# Fitting a nanobody to a helix and strand edge of an archaeal nucleotidyl transferase domain

A surface that mixes charged side chains, small hydrophobic patches and exposed backbone poses a chemical problem: a binder must cover the nonpolar parts while replacing the hydrogen bonds to water that the polar parts give up. The site studied here, on an archaeal polymerase nucleotidyl transferase domain-containing protein, combined a glutamate-rich helix with a neighbouring strand and several aromatic residues.

Target sequence: MYLDKIVPIIEANLKDANIYLFGSVLEDNIVASSDIDIIIEGEVPKNHMRRAEIIANVEEQTHLPLYHPFQFHILTKEELIKWKSIYKIKPKKIN

Starting nanobody (VHH): QVQLVESGGGLVQAGGSLRLSCAASGYTSSIYRIGWFRQAPGKEREGVAAMYTLSGKTLYADSVKGRFTISRDKGKNTVYLQMDSLKPEDTATYYCAAGDGTGFGGRFNQWGQGTQVTVSS

The predicted pose of the binder on its target:
Amino acid sequence: MYLDKIVPIIEANLKDANIYLFGSVLEDNIVASSDIDIIIEGEVPKNHMRRAEIIANVEEQTHLPLYHPFQFHILTKEELIKWKSIYKIKPKKIN
Amino acid sequence: QVQLVESGGGLVQAGGSLRLSCAASGYTSSIYRIGWFRQAPGKEREGVAAMYTLSGKTLYADSVKGRFTISRDKGKNTVYLQMDSLKPEDTATYYCAAGDGTGFGGRFNQWGQGTQVTVSS
Repeated sequence: MYLDKIVPIIEANLKDANIYLFGSVLEDNIVASSDIDIIIEGEVPKNHMRRAEIIANVEEQTHLPLYHPFQFHILTKEELIKWKSIYKIKPKKIN
Repeated sequence: QVQLVESGGGLVQAGGSLRLSCAASGYTSSIYRIGWFRQAPGKEREGVAAMYTLSGKTLYADSVKGRFTISRDKGKNTVYLQMDSLKPEDTATYYCAAGDGTGFGGRFNQWGQGTQVTVSS
């Protein structure tokens, strides 16, 4: 339910963002405590405080509850390539 | 890494007040929200209050709204939970928790050791 709402809000907060899912949500092995891992990739700030601002804005604008399952990862294209190599993830683009 | 240390817990009569403190230290620049959770014996951990660090927007569980207030010390990495009109059902271990957006982190991926609050009737 929230996923359909989150994507447009991410796009409003980061121009030309590429949005991906990875992990257990893609494998139909979702259990009650599973995180929903979302990668937001694009021309993102190098500064971690500025990335934290993007995450906070998305959560506030989506009106996510105090305890929600989403895990947001703000990455450059180069960082995403490194993540795929190191963590062996297979992200699926959803926008 | 971020370290979170809670203090201010104790024993208090119903109707009384306590103020919890959470001191954050270490690499705090990526923390985008900080908050309080509680867990009573035999129950699941539940969220109590949270604050977004840049906007200052606050969130509260319905069970504490109007009685508890989350705040922070300007210029310091200390967050407070003012608990007024305490009830026996507020008895729990209270945890400070923080969420950051770096690497493989969770939603609230930094946790303190907890401080005990006991409300006697």

All structures and effects on binding were computational judgements drawn from a model of the interface, and none was measured. Residues were numbered sequentially along each chain, without an antibody numbering scheme. Each round altered the best design so far, termed the parent, and was compared with it.

## Aromatic contacts and the CDR1 edge

Round 1 combined Y to L at position 27, in CDR1, with F to M at position 104, in CDR3. Y27 had grazed target H48, while F104 had rested against target F22, W83 and Y87. The pair left predicted affinity about unchanged, and the parent was kept. Neither new residue held a steady contact, so the contacts did not explain why losing the aromatic packing was tolerated.

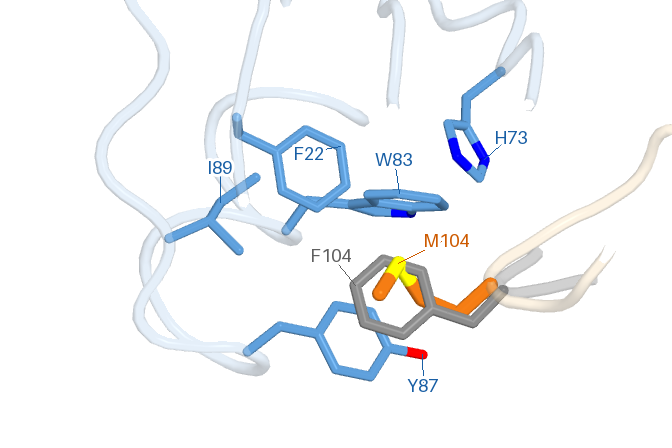
F to M at binder position 104, with the old side chain in gray, the new one in orange and target residues, including F22, W83 and Y87, in blue. Here and below, any dashes link polar atoms that lie close in one sampled model; the text counts only contacts that most of the models share.

Round 2 substituted Y to F at position 32, in CDR1. The tyrosine had lain against target A52, I55, A56 and E59 and hydrogen-bonded to E59. In the prediction, this mutant looked like a step backward and was dropped. It could not be placed reliably on the target. Phenylalanine lacks the hydroxyl, so the bond to E59 may have helped to hold the starting pose.

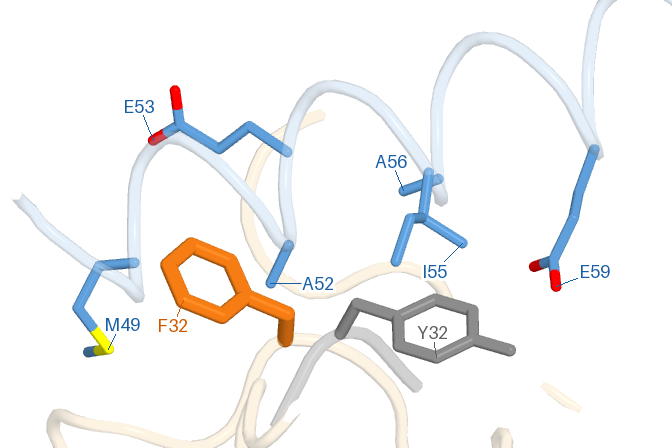
Y to F at binder position 32, with target A52, I55, A56 and E59.

Round 3 introduced S to P at position 30, where the CDR1 serine had leaned on target H48. As a result, predicted affinity was reduced, and serine stayed. No dependable pose emerged. Proline restricts the backbone and removes its amide hydrogen, either of which could have disturbed the loop.

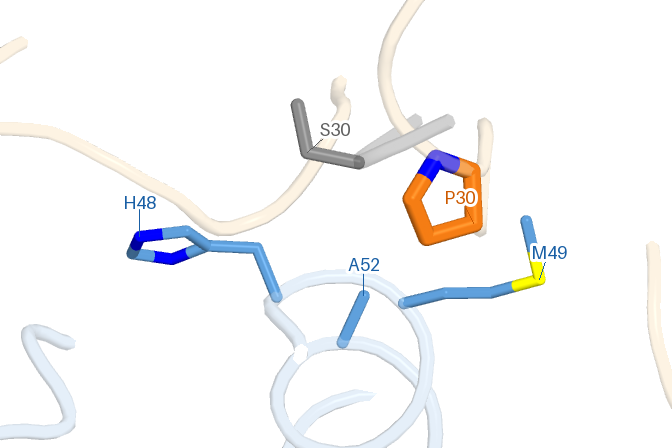
S to P at binder position 30, with target H48, M49 and A52.

## CDR3 at the target strand

Round 4 substituted G to Y at position 106, where the glycine backbone had hydrogen-bonded to target Q71. The variant's modelled binding outperformed the parent's, and it became the new parent. In a shifted pose, Y106 packed against target A52, I55 and I74, hydrogen-bonded to the backbone of target H48 and paired its own backbone with that of target F72. Binder S30 gained a backbone hydrogen bond to target H48, and binder Y32 exchanged target I55 and E59 for H48 and M49. The new tyrosine probably bridged helix and strand, covering nonpolar surface that glycine could not reach.

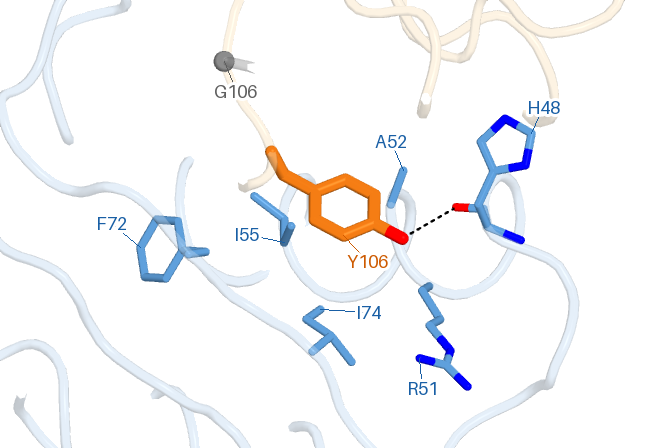
G to Y at binder position 106, with the old binder laid onto the new pose beside target H48, A52, I55, F72 and I74.

Round 5 tested F to Y at position 104. In the shifted pose, F104 had touched target F22, H73 and W83, with a backbone hydrogen bond to target Q71. For this variant, computed affinity declined, and phenylalanine was retained. Y104 met only target Q71 and H73, while binder S30 and Y32 lost contacts with target H48. The added hydroxyl may have been hard to accommodate among the target's aromatic rings.

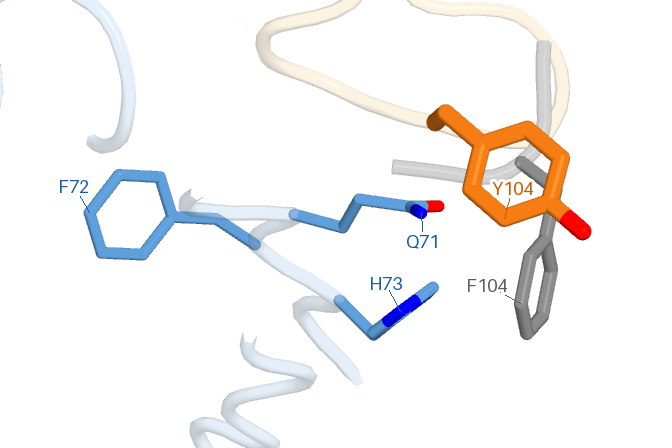
F to Y at binder position 104, with the old binder laid onto the new pose beside target Q71, F72 and H73.

Round 6 changed D to E at position 100, a CDR3 residue that had only brushed target H48. The substitution weakened predicted affinity and was not kept. E100 had no stable target partner. Binder S30 and Y32 again lost their contacts with target H48, although Y32 gained packing against target I55 and binder Y106 gained a hydrogen bond to H48. The extra methylene probably acted indirectly, through loop shape.

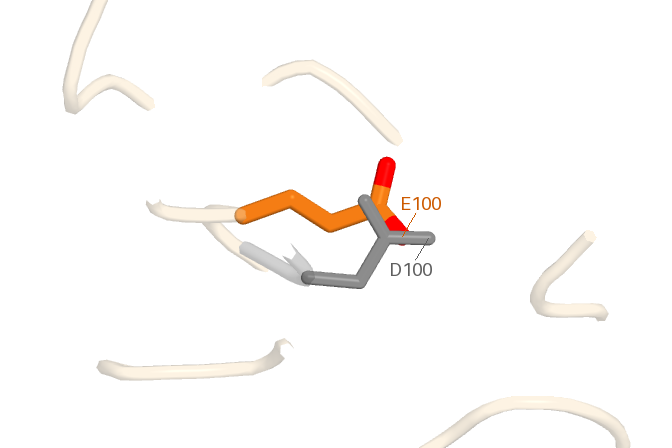
D to E at binder position 100, with no target residue near enough to be drawn.

## CDR2 and CDR3 across the helix and strand

Round 7 paired L to G at position 54 with K to S at position 57, both in CDR2. L54 had covered target M49, R50 and E53, and K57 had touched target A56 and formed a salt bridge with target E60. Together they lowered predicted affinity, and both were discarded. G54 made no lasting contact, while binder S57 and S55 hydrogen-bonded to target E60. These neutral bonds apparently did not repay the lost packing and charge pairing, but the two substitutions could not be judged separately.

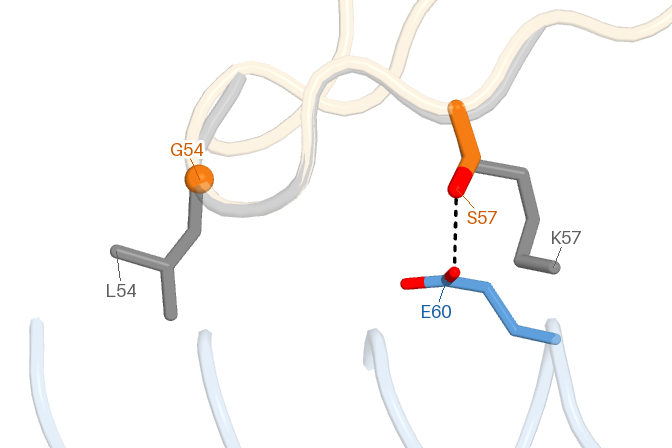
L to G at binder position 54 and K to S at position 57, with the old binder laid onto the new pose beside target E60.

Round 8 substituted G to Y at position 105, where the CDR3 glycine had skimmed target Q71, F72 and H73. The mutant looked like a setback for predicted binding, so glycine remained. Y105 rested on target H73, but the pose moved, and contacts with target H48 and A52 were lost elsewhere. A ring here may have pushed the binder out of register with the helix.

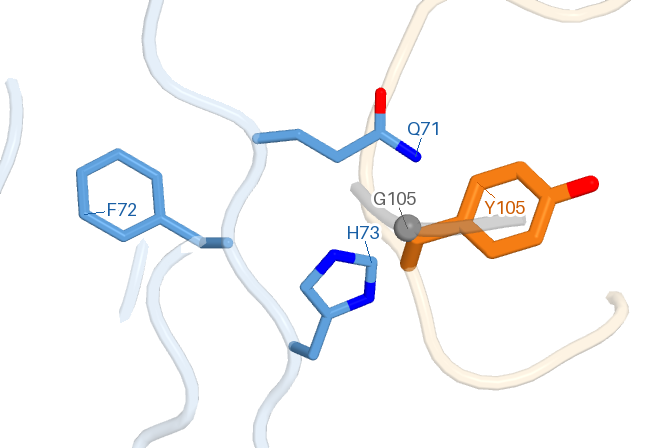
G to Y at binder position 105, with target Q71, F72 and H73.

Round 9 introduced Y to M at position 52, in CDR2. The tyrosine had contacted target A52 and A56 and hydrogen-bonded to target E59. As a result of the substitution, predicted affinity was gained, and methionine was carried forward. M52 lay along target A52, E53 and A56, while binder T53 reached target M49 and binder K57 hydrogen-bonded to target N57. A flexible, unbranched chain probably let CDR2 settle against the helix, outweighing the lost hydrogen bond.

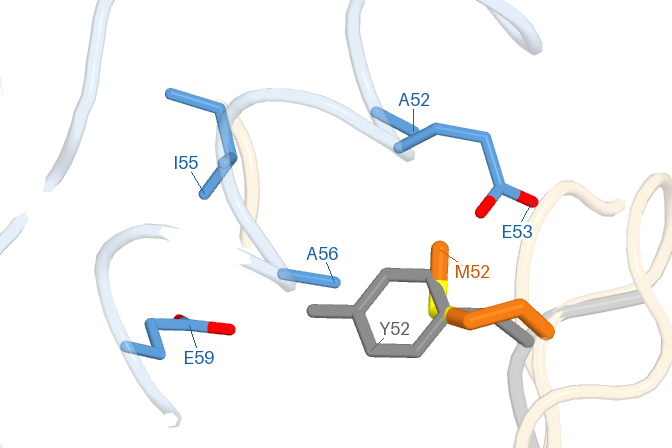
Y to M at binder position 52, with target A52, E53, A56 and E59.

Round 10 tested Y to S at position 106. The CDR3 tyrosine had contacted target R51, A52, I55 and I74 and bonded to the backbones of target H48 and F72. The variant's modelled binding fell far short of the parent's, and tyrosine was kept. No reliable binding geometry was found. Serine retains a hydroxyl but has neither the ring nor the reach, which suggested that the position depended on spanning helix and strand.

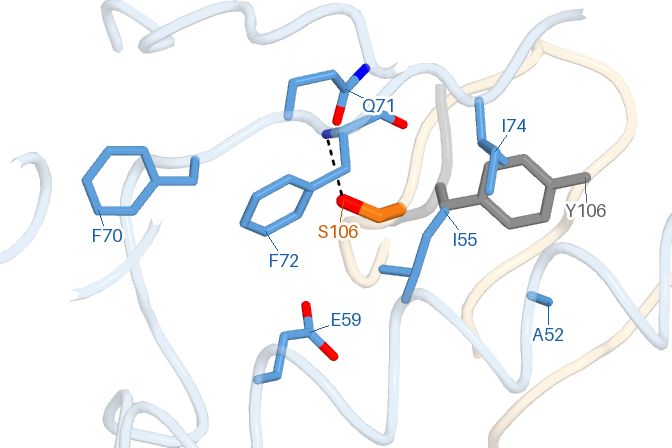
Y to S at binder position 106, with target A52, I55, F72 and I74.

Round 11 changed M to W at position 52, where methionine had covered target A52, E53 and A56. For this variant, expected affinity declined sharply, and the parent stood. W52 kept the two alanines but not E53. Binder K57 gained packing against target E60, but binder R45, T53 and S55 lost interactions with target Y67, M49 and E53, respectively. The rigid indole was probably too bulky for a close approach.

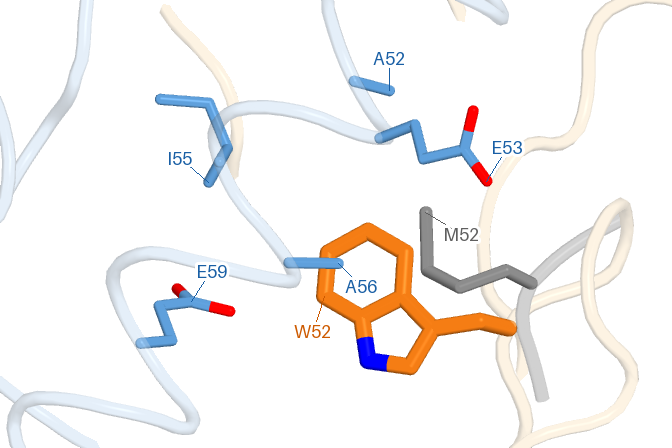
M to W at binder position 52, with target A52, E53 and A56.

Round 12 substituted L to E at position 54, where leucine had sat against target M49, R50 and E53. This weakened computed affinity and was not adopted. E54 only grazed target M49 and E53, and binder T53 lost its contact with M49. A carboxylate was probably a poor partner for the nonpolar methionine and may have been repelled by E53.

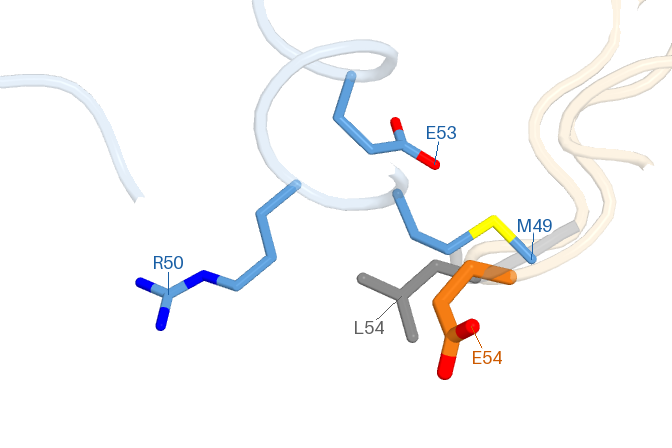
L to E at binder position 54, with target M49, R50 and E53.

## The helix face and its margins

Round 13 combined S to D at position 29, in CDR1, with L to M at position 59, in CDR2. S29 had lightly touched target M49, and L59 had rested against target E60. The pair raised predicted affinity, and both entered the parent. D29 remained at the fringe of target M49, whereas binder M59 now packed against target L66. That hydrophobic pairing was a plausible source of the gain, but neither substitution was tested alone.

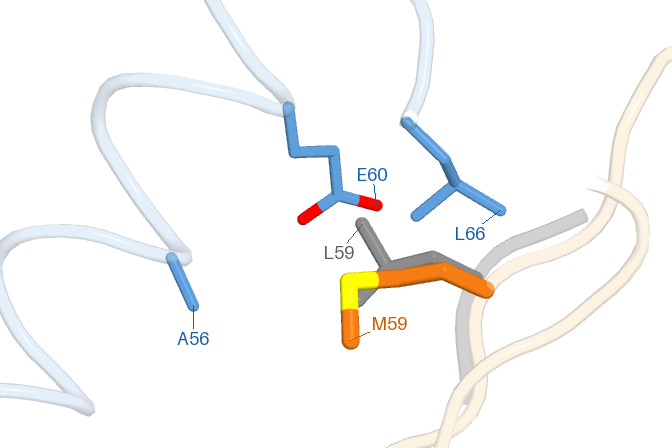
L to M at binder position 59, with target A56, E60 and L66.

Round 14 paired K to Y at position 57, in CDR2, with R to H at position 107, in CDR3. K57 had hydrogen-bonded to target N57 and formed a salt bridge with target E60, while R107 had both packed against and hydrogen-bonded to target Q71. In the prediction, the mutant looked like a large step backward and was set aside. Y57 scarcely reached E60, and H107 touched Q71 without the hydrogen bond. Removing long, cationic side chains probably cost useful polar interactions, although each one's share was unresolved.

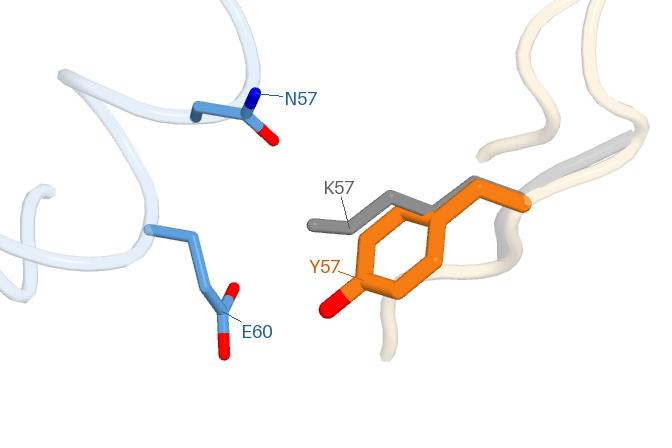
K to Y at binder position 57, with target N57 and E60.

Round 15 introduced M to I at position 52, the CDR2 residue that had spanned target A52, E53 and A56. As a result, much predicted affinity was lost, and methionine stayed. I52 reached only target A56. Binder Y106 gained contacts with target H48, but binder S30, T53 and S55 lost interactions along the helix. Isoleucine is shorter and branches near the backbone, so shape appeared to matter beyond hydrophobicity alone.

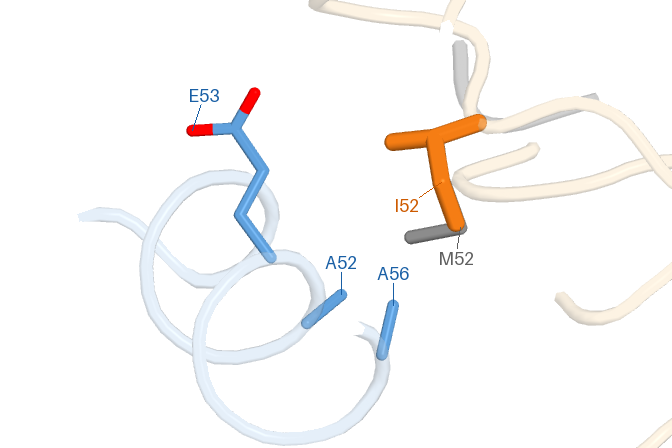
M to I at binder position 52, with target A52, E53 and A56.

Round 16 combined D to R at position 29 with S to P at position 30, both in CDR1. D29 had brushed target M49, and the S30 backbone had hydrogen-bonded to target H48. The variant underperformed the parent in modelled binding and was not retained. R29 found no steady partner, and P30 packed against target M49 without the bond to H48. Binder T53, F104 and Y106 also lost interactions with target M49, F22 and H48, respectively. Distortion by proline would agree with round 3, although arginine may have contributed.

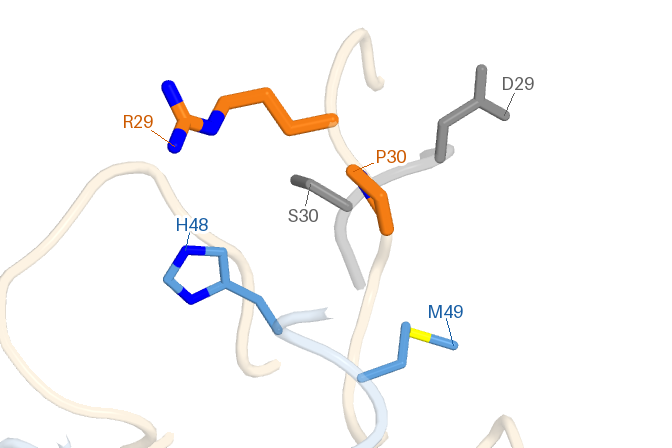
D to R at binder position 29 and S to P at position 30, with target H48 and M49.

## The interface as a whole

The best design arose in round 13 and carried S to D at position 29, Y to M at position 52, L to M at position 59 and G to Y at position 106. Its predicted binding was far better than that of the starting nanobody, although confidence in the modelled interface was only moderate.

Final sequence: QVQLVESGGGLVQAGGSLRLSCAASGYTDSIYRIGWFRQAPGKEREGVAAMMTLSGKTMYADSVKGRFTISRDKGKNTVYLQMDSLKPEDTATYYCAAGDGTGFGYRFNQWGQGTQVTVSS

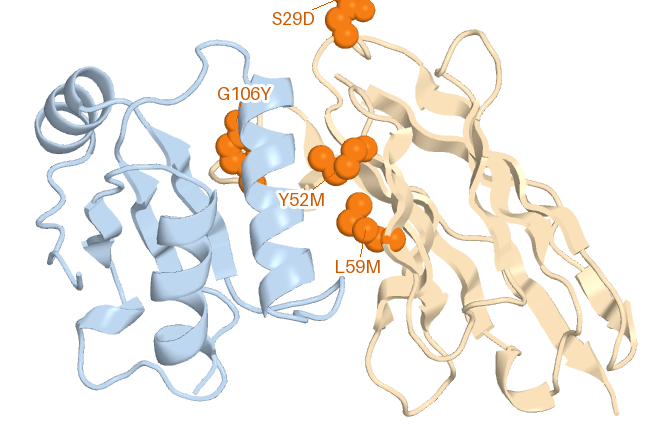
The whole final complex, with the target in pale blue, the binder in pale orange and side chains that differ from the start as orange spheres.

The predictions favored a binder that joined the target's helix and strand through a tyrosine at position 106 and followed the helix with a slender, flexible methionine at position 52. Around these, they favored leucine at binder position 54 beside target M49 and, in the shifted pose, phenylalanine over tyrosine at position 104 among the target's aromatic residues. Lysine at binder position 57 for target E60, methionine at 59 for target L66 and arginine at 107 for target Q71 were also preferred, though only on the evidence of paired substitutions.

The predictions disfavored tryptophan or isoleucine at binder position 52, a small residue such as serine at 106, a negative charge at 54, a bulky ring at 105, a longer acid at 100 and proline at 30. Overall, they favored side chains that fitted their own patch of the target while leaving the neighbouring loops seated against the helix.